Side-chain edits in a minibinder against a DoxX family membrane protein

A glutamate stands out among the mostly nonpolar helical residues at this site on the target, a DoxX family membrane protein from Solirubrobacterales. The binder is a helical miniprotein of 87 residues. Every structure and outcome described here is computed, and none rests on a binding measurement.

Target sequence: MRVLTRSAGPAFVVAGLLHFLKPRLYEAIMPDGLPAHRALVYASGVAEIAGGAGLMAADPRVRRWAGRWLVATLAGVFPANVHMARHAERYPDIPGGRTTLLARLPLQGAFAAWVLAAGHRSG

Starting binder sequence: SARARREMYRTILTILVFVYFRSGGPNAPPVIKLVKKLKKMAYEDAKAAGDDARAERIEEKYTKLIEALKNGDPIKVFVDLMAIVND

Predicted structure:
């Protein structure tokens, strides 16, 4: 329990940094209808870094707001995950195909619960 | 301390699995390589402490997680991660 709530901040900082180090990885999963793919990758990276850093804050109020911020961030990127599942034929290298992409959707809910728990941690 | 190192390994593992999910899973093989390295480090730390039972649990549970990561089975990855973190 304590390991999970203390891991969320660093995990989102690392994931956010990866958006700037490997932006093509994230551009590949973006819906074709969205403009400015590189800018959206960088914006979500900034959001994840900011939220992750906030979860590491000493002030419990900052941690709680960071958790809410990250939930909003996850909600904002959720349509891209749905797009992947609806267009599974575009990702032939994923084992299990559509089934795997669909299984990832409930995991977004688990991520949201994780960051909320991390935002309400007492220590 | 030994407790602090054990918590560190579990924290790093949680981060790596999260990055795996965020970065394309099986399409990002470097994450699996890092998990293998983490297994070796945790195993050797347990052996150095004389805790052979923990070393064997580490070998077993990390191996299961690594196979789930390779197969791209997201539910099994989550289950196997929880088994390690809650051990």
């Amino acid at each position: 329990m304590r390991v999970l709530t203390r891991s969320a901040g660093p995990a989102f900082v690392v994931a956010g940094l990866l958006h700037f180090l490997k932006p093509r990885l994230y551009e590949a999963i973006m819906p074709d209808g969205l403009p400015a793919h590189r800018a959206l990758v960088y914006a979500s990276g900034v959001a994840e870094i900011a939220g992750g850093a906030g979860l590491m804050a000493a002030d419990p109020r900052v941690r709680r707001w960071a958790g809410r911020w990250l939930v909003a961030t996850l909600a904002g990127v959720f349509p891209a995950n749905v797009h992947m599942a609806r267009h599974a034929e575009r990702y032939p290298d994923i084992p299990g195909g559509r089934t795997t992409l669909l299984a990832r959707l409930p995991l977004q809910g688990a991520f949201a619960a994780w960051v909320l728990a991390a935002g309400h941690r007492s220590g | 301390s030994a407790r602090a190192r054990r918590e560190m390994y579990r924290t790093i593992l949680t981060i790596l699995v999260f990055v795996y999910f965020r970065s394309g899973g099986p399409n990002a093989p470097p994450v699996i390589k890092l998990v293998k390295k983490l297994k070796k480090m945790a195993y050797e730390d347990a052996k150095a402490a004389g805790d052979d039972a923990r070393a064997e649990r580490i070998e077993e549970k990390y191996t299961k997680l690594i196979e789930a990561l390779k197969n791209g089975d997201p539910i099994k990855v989550f289950v196997d991660l929880m088994a390690i973190v809650n051990d």

The binder's first helix runs across the target from Val3 past Phe111 and Trp114 to that glutamate, Glu48. Its second helix begins beside the target loop containing Pro95, and its fourth meets target Leu4, Thr100 and Leu107. Each variant is built from and compared with the reference, the best design so far, which is initially the starting binder.

Phe18Met changes a residue in the binder's first helix whose ring nestles among target Ala11, Phe12, Ala15, Phe111 and Trp114. In this binder, the edit is predicted to impair binding. No reliable complex emerges, so the new contacts are unknown. Methionine is nonpolar too, but a flexible chain probably fills this aromatic pocket less well than a flat ring.

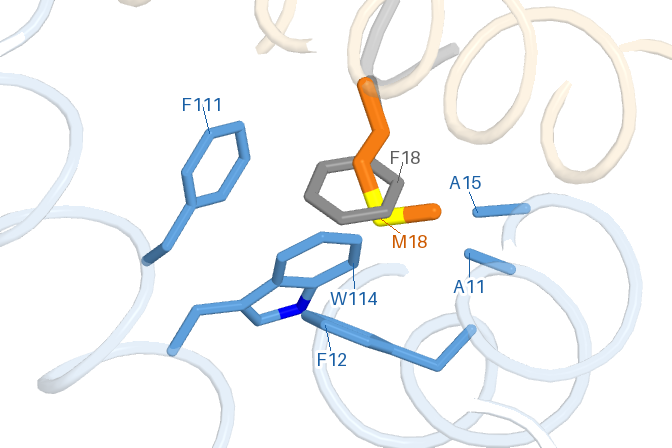
Phe18Met is shown with the old side chain in gray, the new one in orange, and target Ala11, Phe12, Ala15, Phe111 and Trp114 in blue. These views use one predicted model apiece and draw its polar contacts as dashes; the text counts only contacts that most of the models share.

Thr11Tyr enlarges a first-helix residue that rests on target Ser7. The edit is computed to be unfavorable for binding. The binder's placement becomes uncertain, and a plausible reading is that tyrosine is too bulky where the helices pass so close.

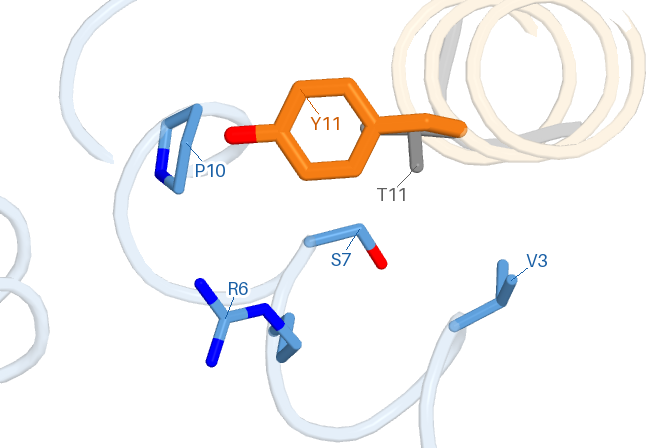
Thr11Tyr is shown beside target Val3, Arg6, Ser7 and Pro10.

Phe18Ile puts a branched aliphatic side chain in place of the ring that meets target Phe12, Phe111 and Trp114. The prediction is weaker binding. There is no dependable structure to inspect, but together with the methionine result, this suggests that the pocket needs aromatic shape as well as hydrophobicity.

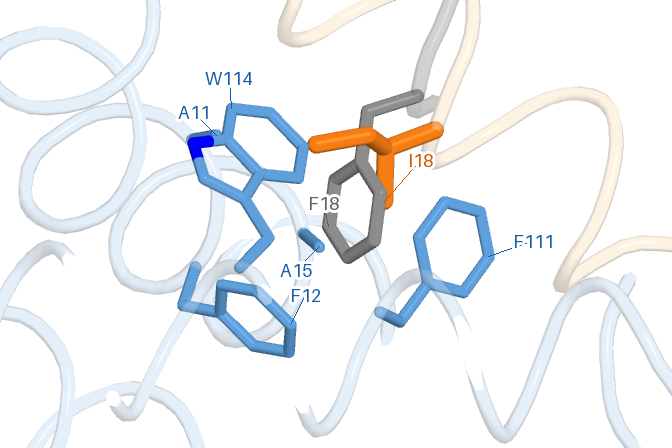
Phe18Ile appears among target Ala11, Phe12, Ala15, Phe111 and Trp114.

Thr11Ile keeps the branching of the threonine against target Ser7 but removes its hydroxyl. With this edit, the complex is expected to form about as readily, so the reference stays. Isoleucine only grazes target Val3, Arg6 and Ser7. Modest size seems to matter more here than the hydroxyl.

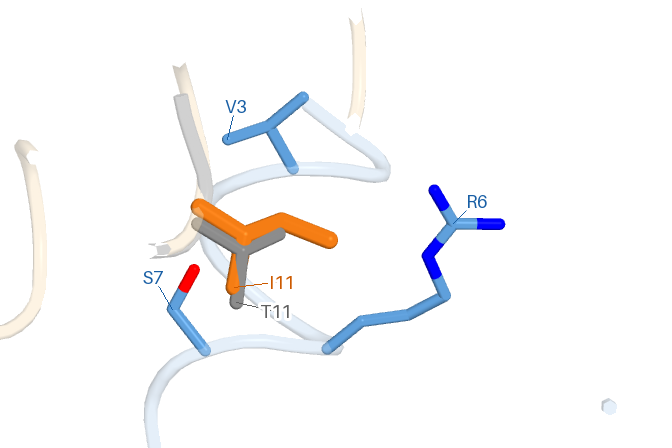
Thr11Ile is drawn with target Val3, Arg6 and Ser7.

Gly25Asp and Pro26Ile alter the turn into the binder's second helix, where the glycine has no lasting target contact and the proline touches target Pro95. This variant roughly matches the reference in predicted binding and is set aside. Asp25 meets target Ile94 and Pro95 and forms a salt bridge with Arg104, while Ile26 reaches target Leu25 and binder Val19 picks up target Leu18. The cost of stripping water from the charges may offset these new contacts.

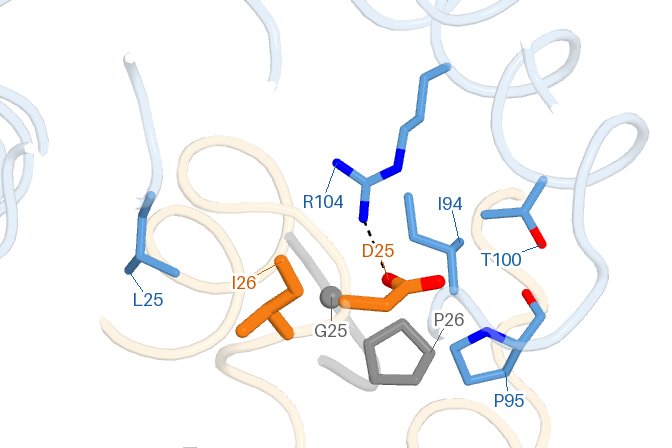
Gly25Asp and Pro26Ile are shown with target Leu25, Ile94, Pro95, Thr100 and Arg104.

Val19Met and Asn27Phe enlarge a first-helix valine that leans on target Val14 and a second-helix asparagine that skims target Asp93 and Ile94. With both in place, the modelled binder appears to underperform the reference. It settles into no trustworthy position, and either larger side chain could be crowding the interface.

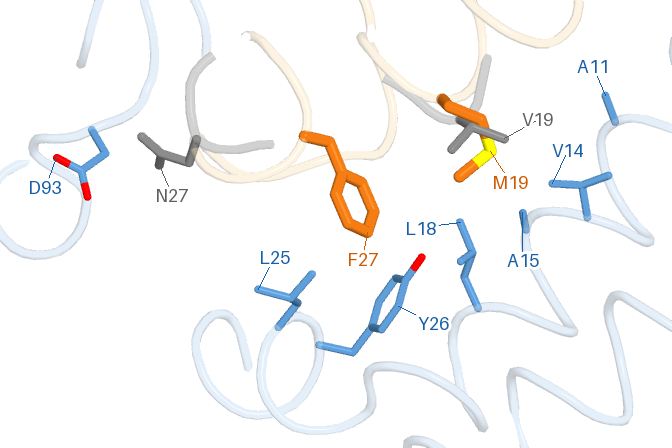
Val19Met and Asn27Phe appear with target residues including Val14, Leu18, Leu25, Tyr26 and Asp93.

Leu81His changes a fourth-helix residue with no persistent target contact. Introduced into the binder, it improves predicted binding, and this variant becomes the reference. His81 only brushes target Leu4. Elsewhere, binder Val19 shifts from target Val14 to Leu18, and binder Ser23 meets target Tyr26. The binder may sit a little differently, but the contacts do not clearly explain the gain.

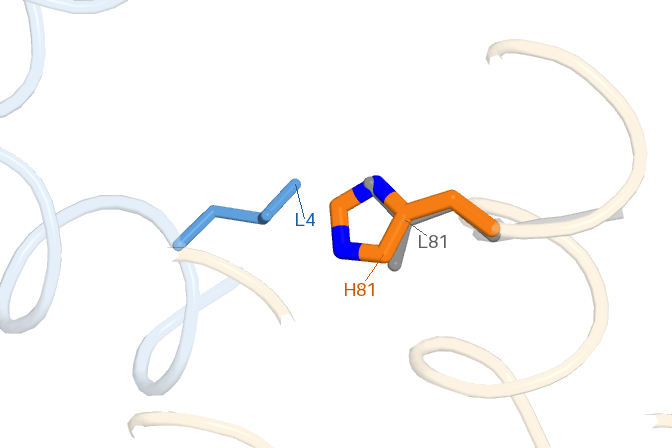
Leu81His is shown next to target Leu4.

Arg22Glu and Val85Arg come together. Binder Arg22, in the first helix, touches target Ala15 and forms a salt bridge with Glu48, but also lies near the positive charge of target Arg104. Binder Val85, in the fourth helix, sits against target Met1, Val3 and Leu4. The pair is predicted to be unfavorable for binding, and it yields no credible complex. Glu22 might repel target Glu48, or Arg85 might suit its nonpolar surroundings poorly.

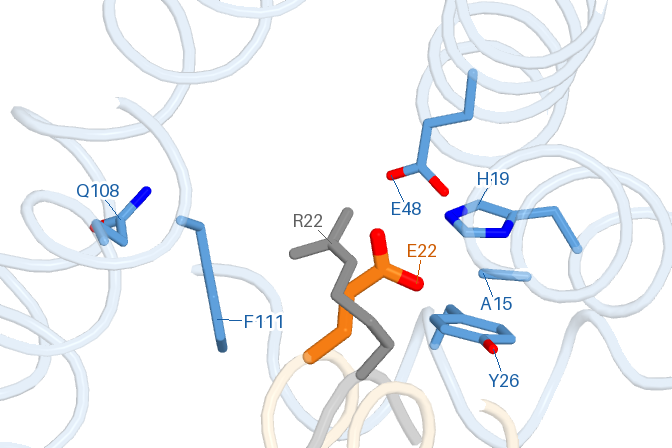
Arg22Glu is drawn with target Ala15, His19, Tyr26, Glu48, Gln108 and Phe111.

Pro29Ile replaces a second-helix proline that has no regular partner on the target. The calculation gives essentially unaltered binding, and the proline stays. Isoleucine does reach target Leu18, but this contact may be too peripheral to matter.

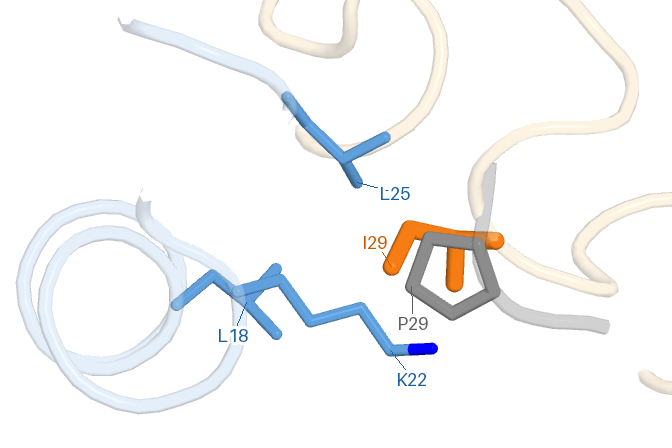
Pro29Ile appears beside target Leu18, Lys22 and Leu25.

Arg22Leu removes the arginine paired with target Glu48, while Ala28Glu adds a charge at a second-helix position with no stable target contact. Upon these edits, the complex is expected to form far less readily. Its geometry is unresolved. Leucine would leave target Glu48 without a polar partner from the binder, a likely penalty, although Glu28 may share the blame.

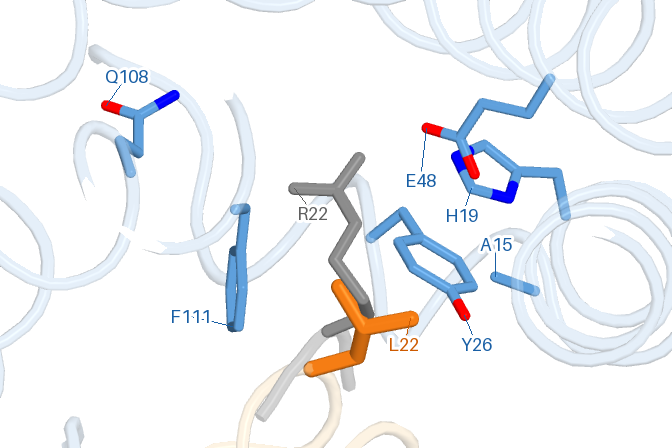
Arg22Leu is shown among target Ala15, His19, Tyr26, Glu48, Gln108 and Phe111.

Arg10Glu reverses a first-helix charge lying against target Val3, and Phe18Gly removes the ring beside target Phe111 and Trp114. This variant falls far below the reference in predicted binding and cannot be placed with confidence. Glycine would empty the pocket and tends to destabilize helices, which fits the other losses at position 18, though the effect of Glu10 cannot be separated out.

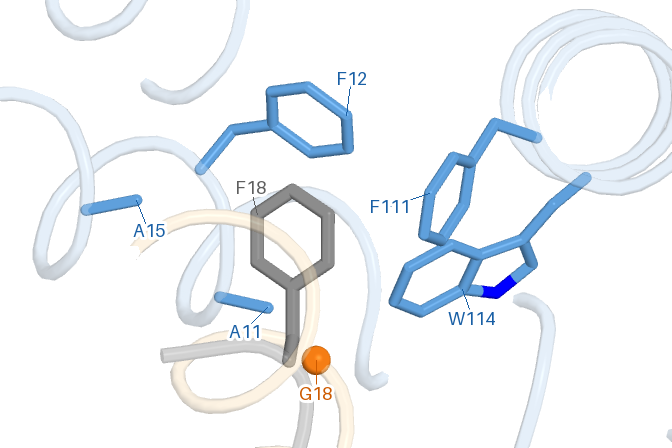
Phe18Gly is drawn with target Ala11, Phe12, Ala15, Phe111 and Trp114.

Tyr20Ala trims a first-helix ring that makes no sustained contact with the target. With alanine in place, the modelled binder appears to match the reference, which is retained. Ala20 also stays clear of the target, although binder Ser23 gains target Leu25 and binder Ile75 gains target Leu107. This ring probably contributes little to the interface.

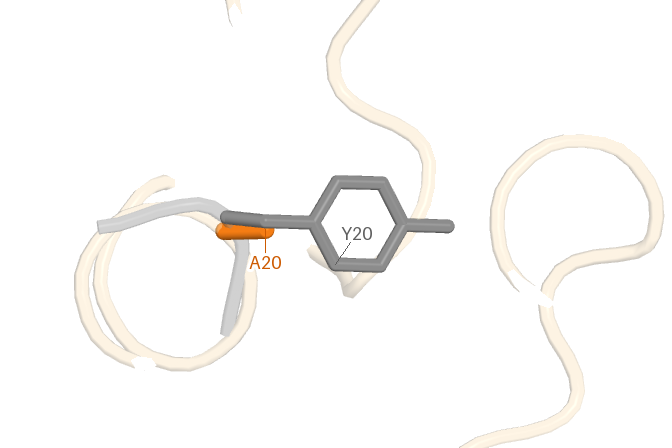
Tyr20Ala is shown with no target residue near enough to draw.

Arg22Gln puts a neutral amide in place of the arginine that pairs with target Glu48 and sits near target Arg104. In this binder it is predicted to improve binding, and it is carried forward with His81. Gln22 hydrogen bonds to target Tyr26 and Glu48 and lies against the tyrosine, while binder Val85 loses target Val3. Glutamine probably satisfies the glutamate without repelling Arg104. Neither glutamate nor leucine at this position could normally donate such side-chain hydrogen bonds.

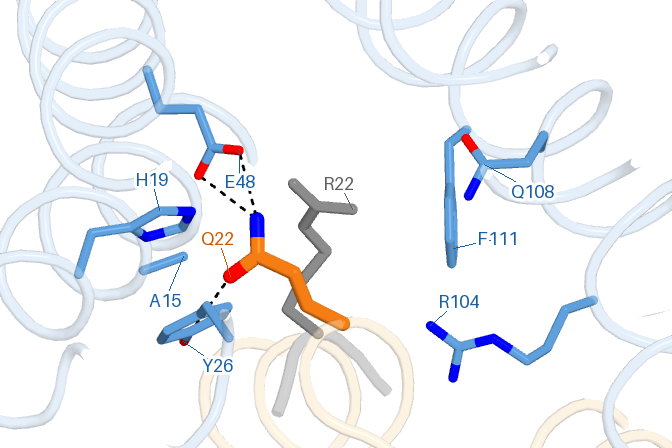
Arg22Gln appears with target residues including His19, Tyr26, Glu48 and Arg104.

Phe21Leu and Pro26Met flank the loop between the binder's first two helices. In the reference, Phe21 touches target Leu107 and Phe111 and makes a backbone hydrogen bond with target Arg104, while Pro26 has no consistent contact. The pair is computed to be strongly favorable for binding, and both edits enter the reference. Leu21 keeps only target Phe111, but Met26 spreads across target Leu25, Asp93, Ile94 and Pro95. Binder Val19 also gains target Ala15, and binder Phe78 gains target Ala110. Methionine's reach toward the target loop is an attractive explanation, though this variant does not isolate it.

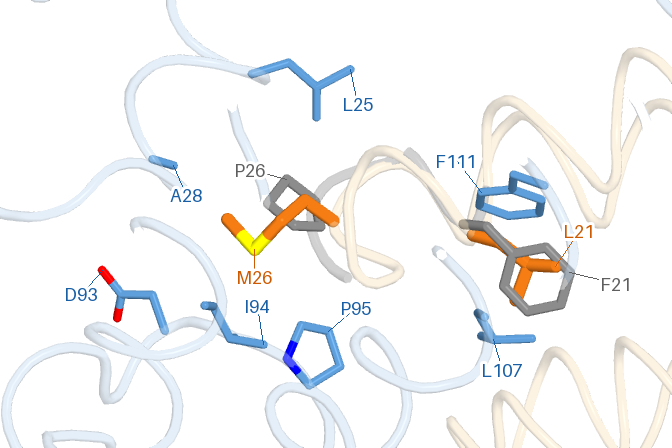
Pro26Met and Phe21Leu are shown with target residues including Leu25, Asp93, Ile94, Pro95 and Phe111.

Leu21Phe restores the ring at a position touching target Phe111, and Ser23Ala removes a first-helix hydroxyl beside target Leu25. Predicted binding is about unchanged, so neither edit is kept. Phe21 regains target Leu107, and Ala23 still meets Leu25. Binder Met26 trades target Asp93 for Ala28, while binder Ile75 and Phe78 lose target Ala103 and Ala110, respectively. Unless the two edits cancel, position 21 accepts either residue, which points toward Met26 as the main source of the preceding gain.

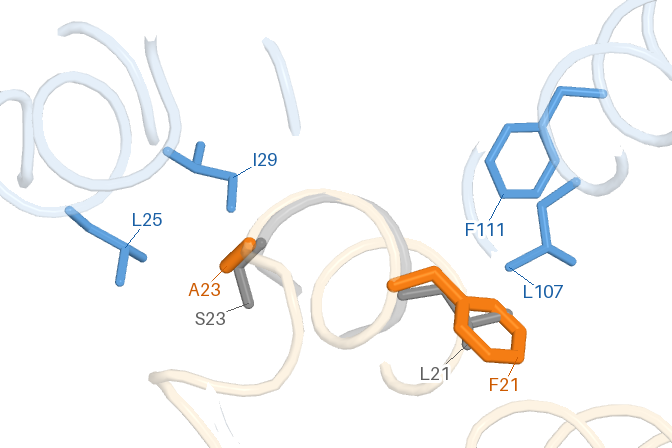
Leu21Phe and Ser23Ala are drawn with target Leu25, Ile29, Leu107 and Phe111.

Arg10Leu replaces the arginine against target Val3, and Gly24Ala adds a methyl group to a loop residue in faint contact with target Ile29, Ile94, Pro95, Thr100 and Arg104. With these edits, the complex is expected to form more readily, and both are carried forward. Leu10 keeps the contact with Val3, while Ala24 settles against Ile94 and Arg104. Leucine may be a better neighbor for valine, or alanine may firm up the loop.

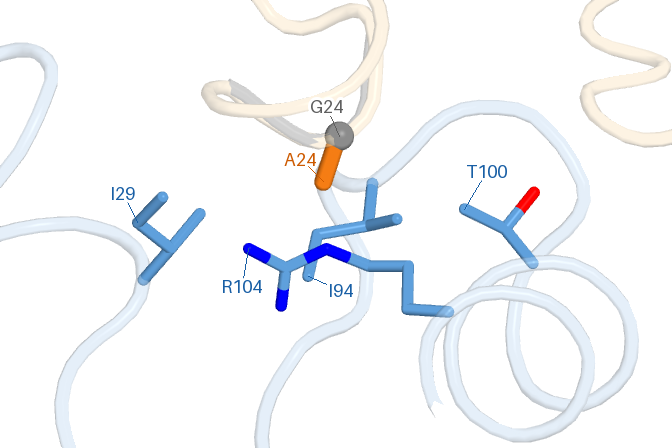
Gly24Ala appears beside target Ile29, Ile94, Thr100 and Arg104.

Pro74Asn changes a fourth-helix proline resting on target Thr100 and Ala103. This variant is about level with the reference in predicted binding and is not adopted. Asn74 only lightly touches those residues and target Leu107. Binder Met26 gains target Leu25 and binder Ile75 gains target Leu107, while binder Ala24 loses target Ile94, so small gains and losses may balance.

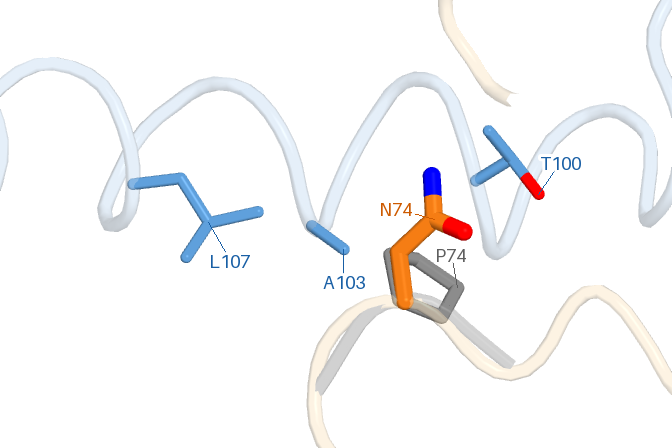
Pro74Asn is shown with target Thr100, Ala103 and Leu107.

Thr14Val alters a first-helix residue against target Ser7 and Trp114, and Met26Leu shortens the side chain that now touches target Asp93 and Ile94. With both in place, the modelled binder appears to equal the reference, which stands. Val14 keeps the threonine's partners and adds target Leu4, and Leu26 keeps those of the methionine. Similar bulk probably suffices at both positions.

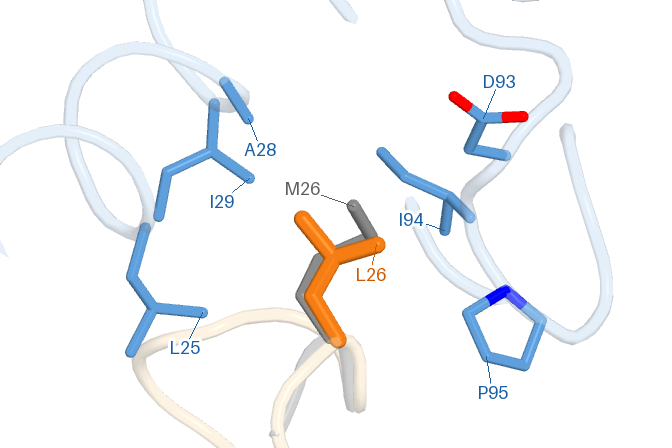
Met26Leu is drawn with target Leu25, Ala28, Ile29, Asp93, Ile94 and Pro95.

Ser23Ala and Ala24Gly trim the serine beside target Leu25 and the alanine against target Ile94 and Arg104. Introduced together, they have no clear effect on predicted binding, and the reference is kept. Ala23 holds on to Leu25, while Gly24 returns to glancing contacts. This hints that Leu10 mattered more than Ala24 in their joint gain, although the accompanying Ser23Ala leaves some doubt.

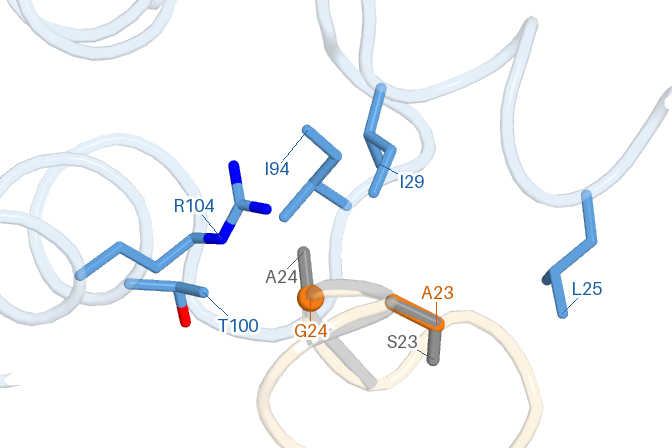
Ala24Gly and Ser23Ala appear with target Leu25, Ile29, Ile94, Thr100 and Arg104.

The best design overall carries Arg10Leu, Phe21Leu, Arg22Gln, Gly24Ala, Pro26Met and Leu81His. It is predicted to bind far better than the starting binder, and its interface is modelled with confidence.

Final binder sequence: SARARREMYLTILTILVFVYLQSAGMNAPPVIKLVKKLKKMAYEDAKAAGDDARAERIEEKYTKLIEALKNGDPIKVFVDHMAIVND

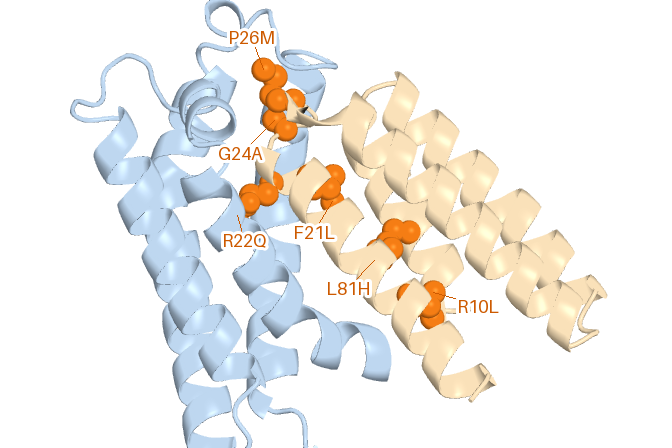
The whole final complex shows the target in pale blue and the binder in pale orange, with side chains that differ from the start as orange spheres.

Against this target, the predictions favor a largely nonpolar first helix with an aromatic anchor and a well-placed polar group. Binder Phe18 fills the pocket lined by target Phe12, Phe111 and Trp114, and binder Gln22 offers a neutral hydrogen-bonding partner to target Tyr26 and Glu48. Around them, the favored binder has compact residues at 11 and 14, valine at 19, leucine or phenylalanine at 21, small residues at 23 and 24, and probably leucine at 10. Methionine or leucine at 26 reaches the target loop at Asp93 and Ile94, whereas isoleucine, tried alongside Asp25, brings no predicted gain. In the fourth helix, binder Phe78 covers target Leu107 and Ala110, binder Met82 and Val85 cover target Leu4, and histidine is preferred to leucine at 81 for reasons that remain unclear.

The predictions argue against giving up the ring at binder position 18 or placing a bulky one at 11. Less certainly, because these edits come in pairs, they disfavor glutamate or leucine at 22, glutamate at 10 or 28, arginine at 85, and added bulk at 19 and 27. Extra contacts at the rim, even a salt bridge, do not by themselves ensure better predicted binding.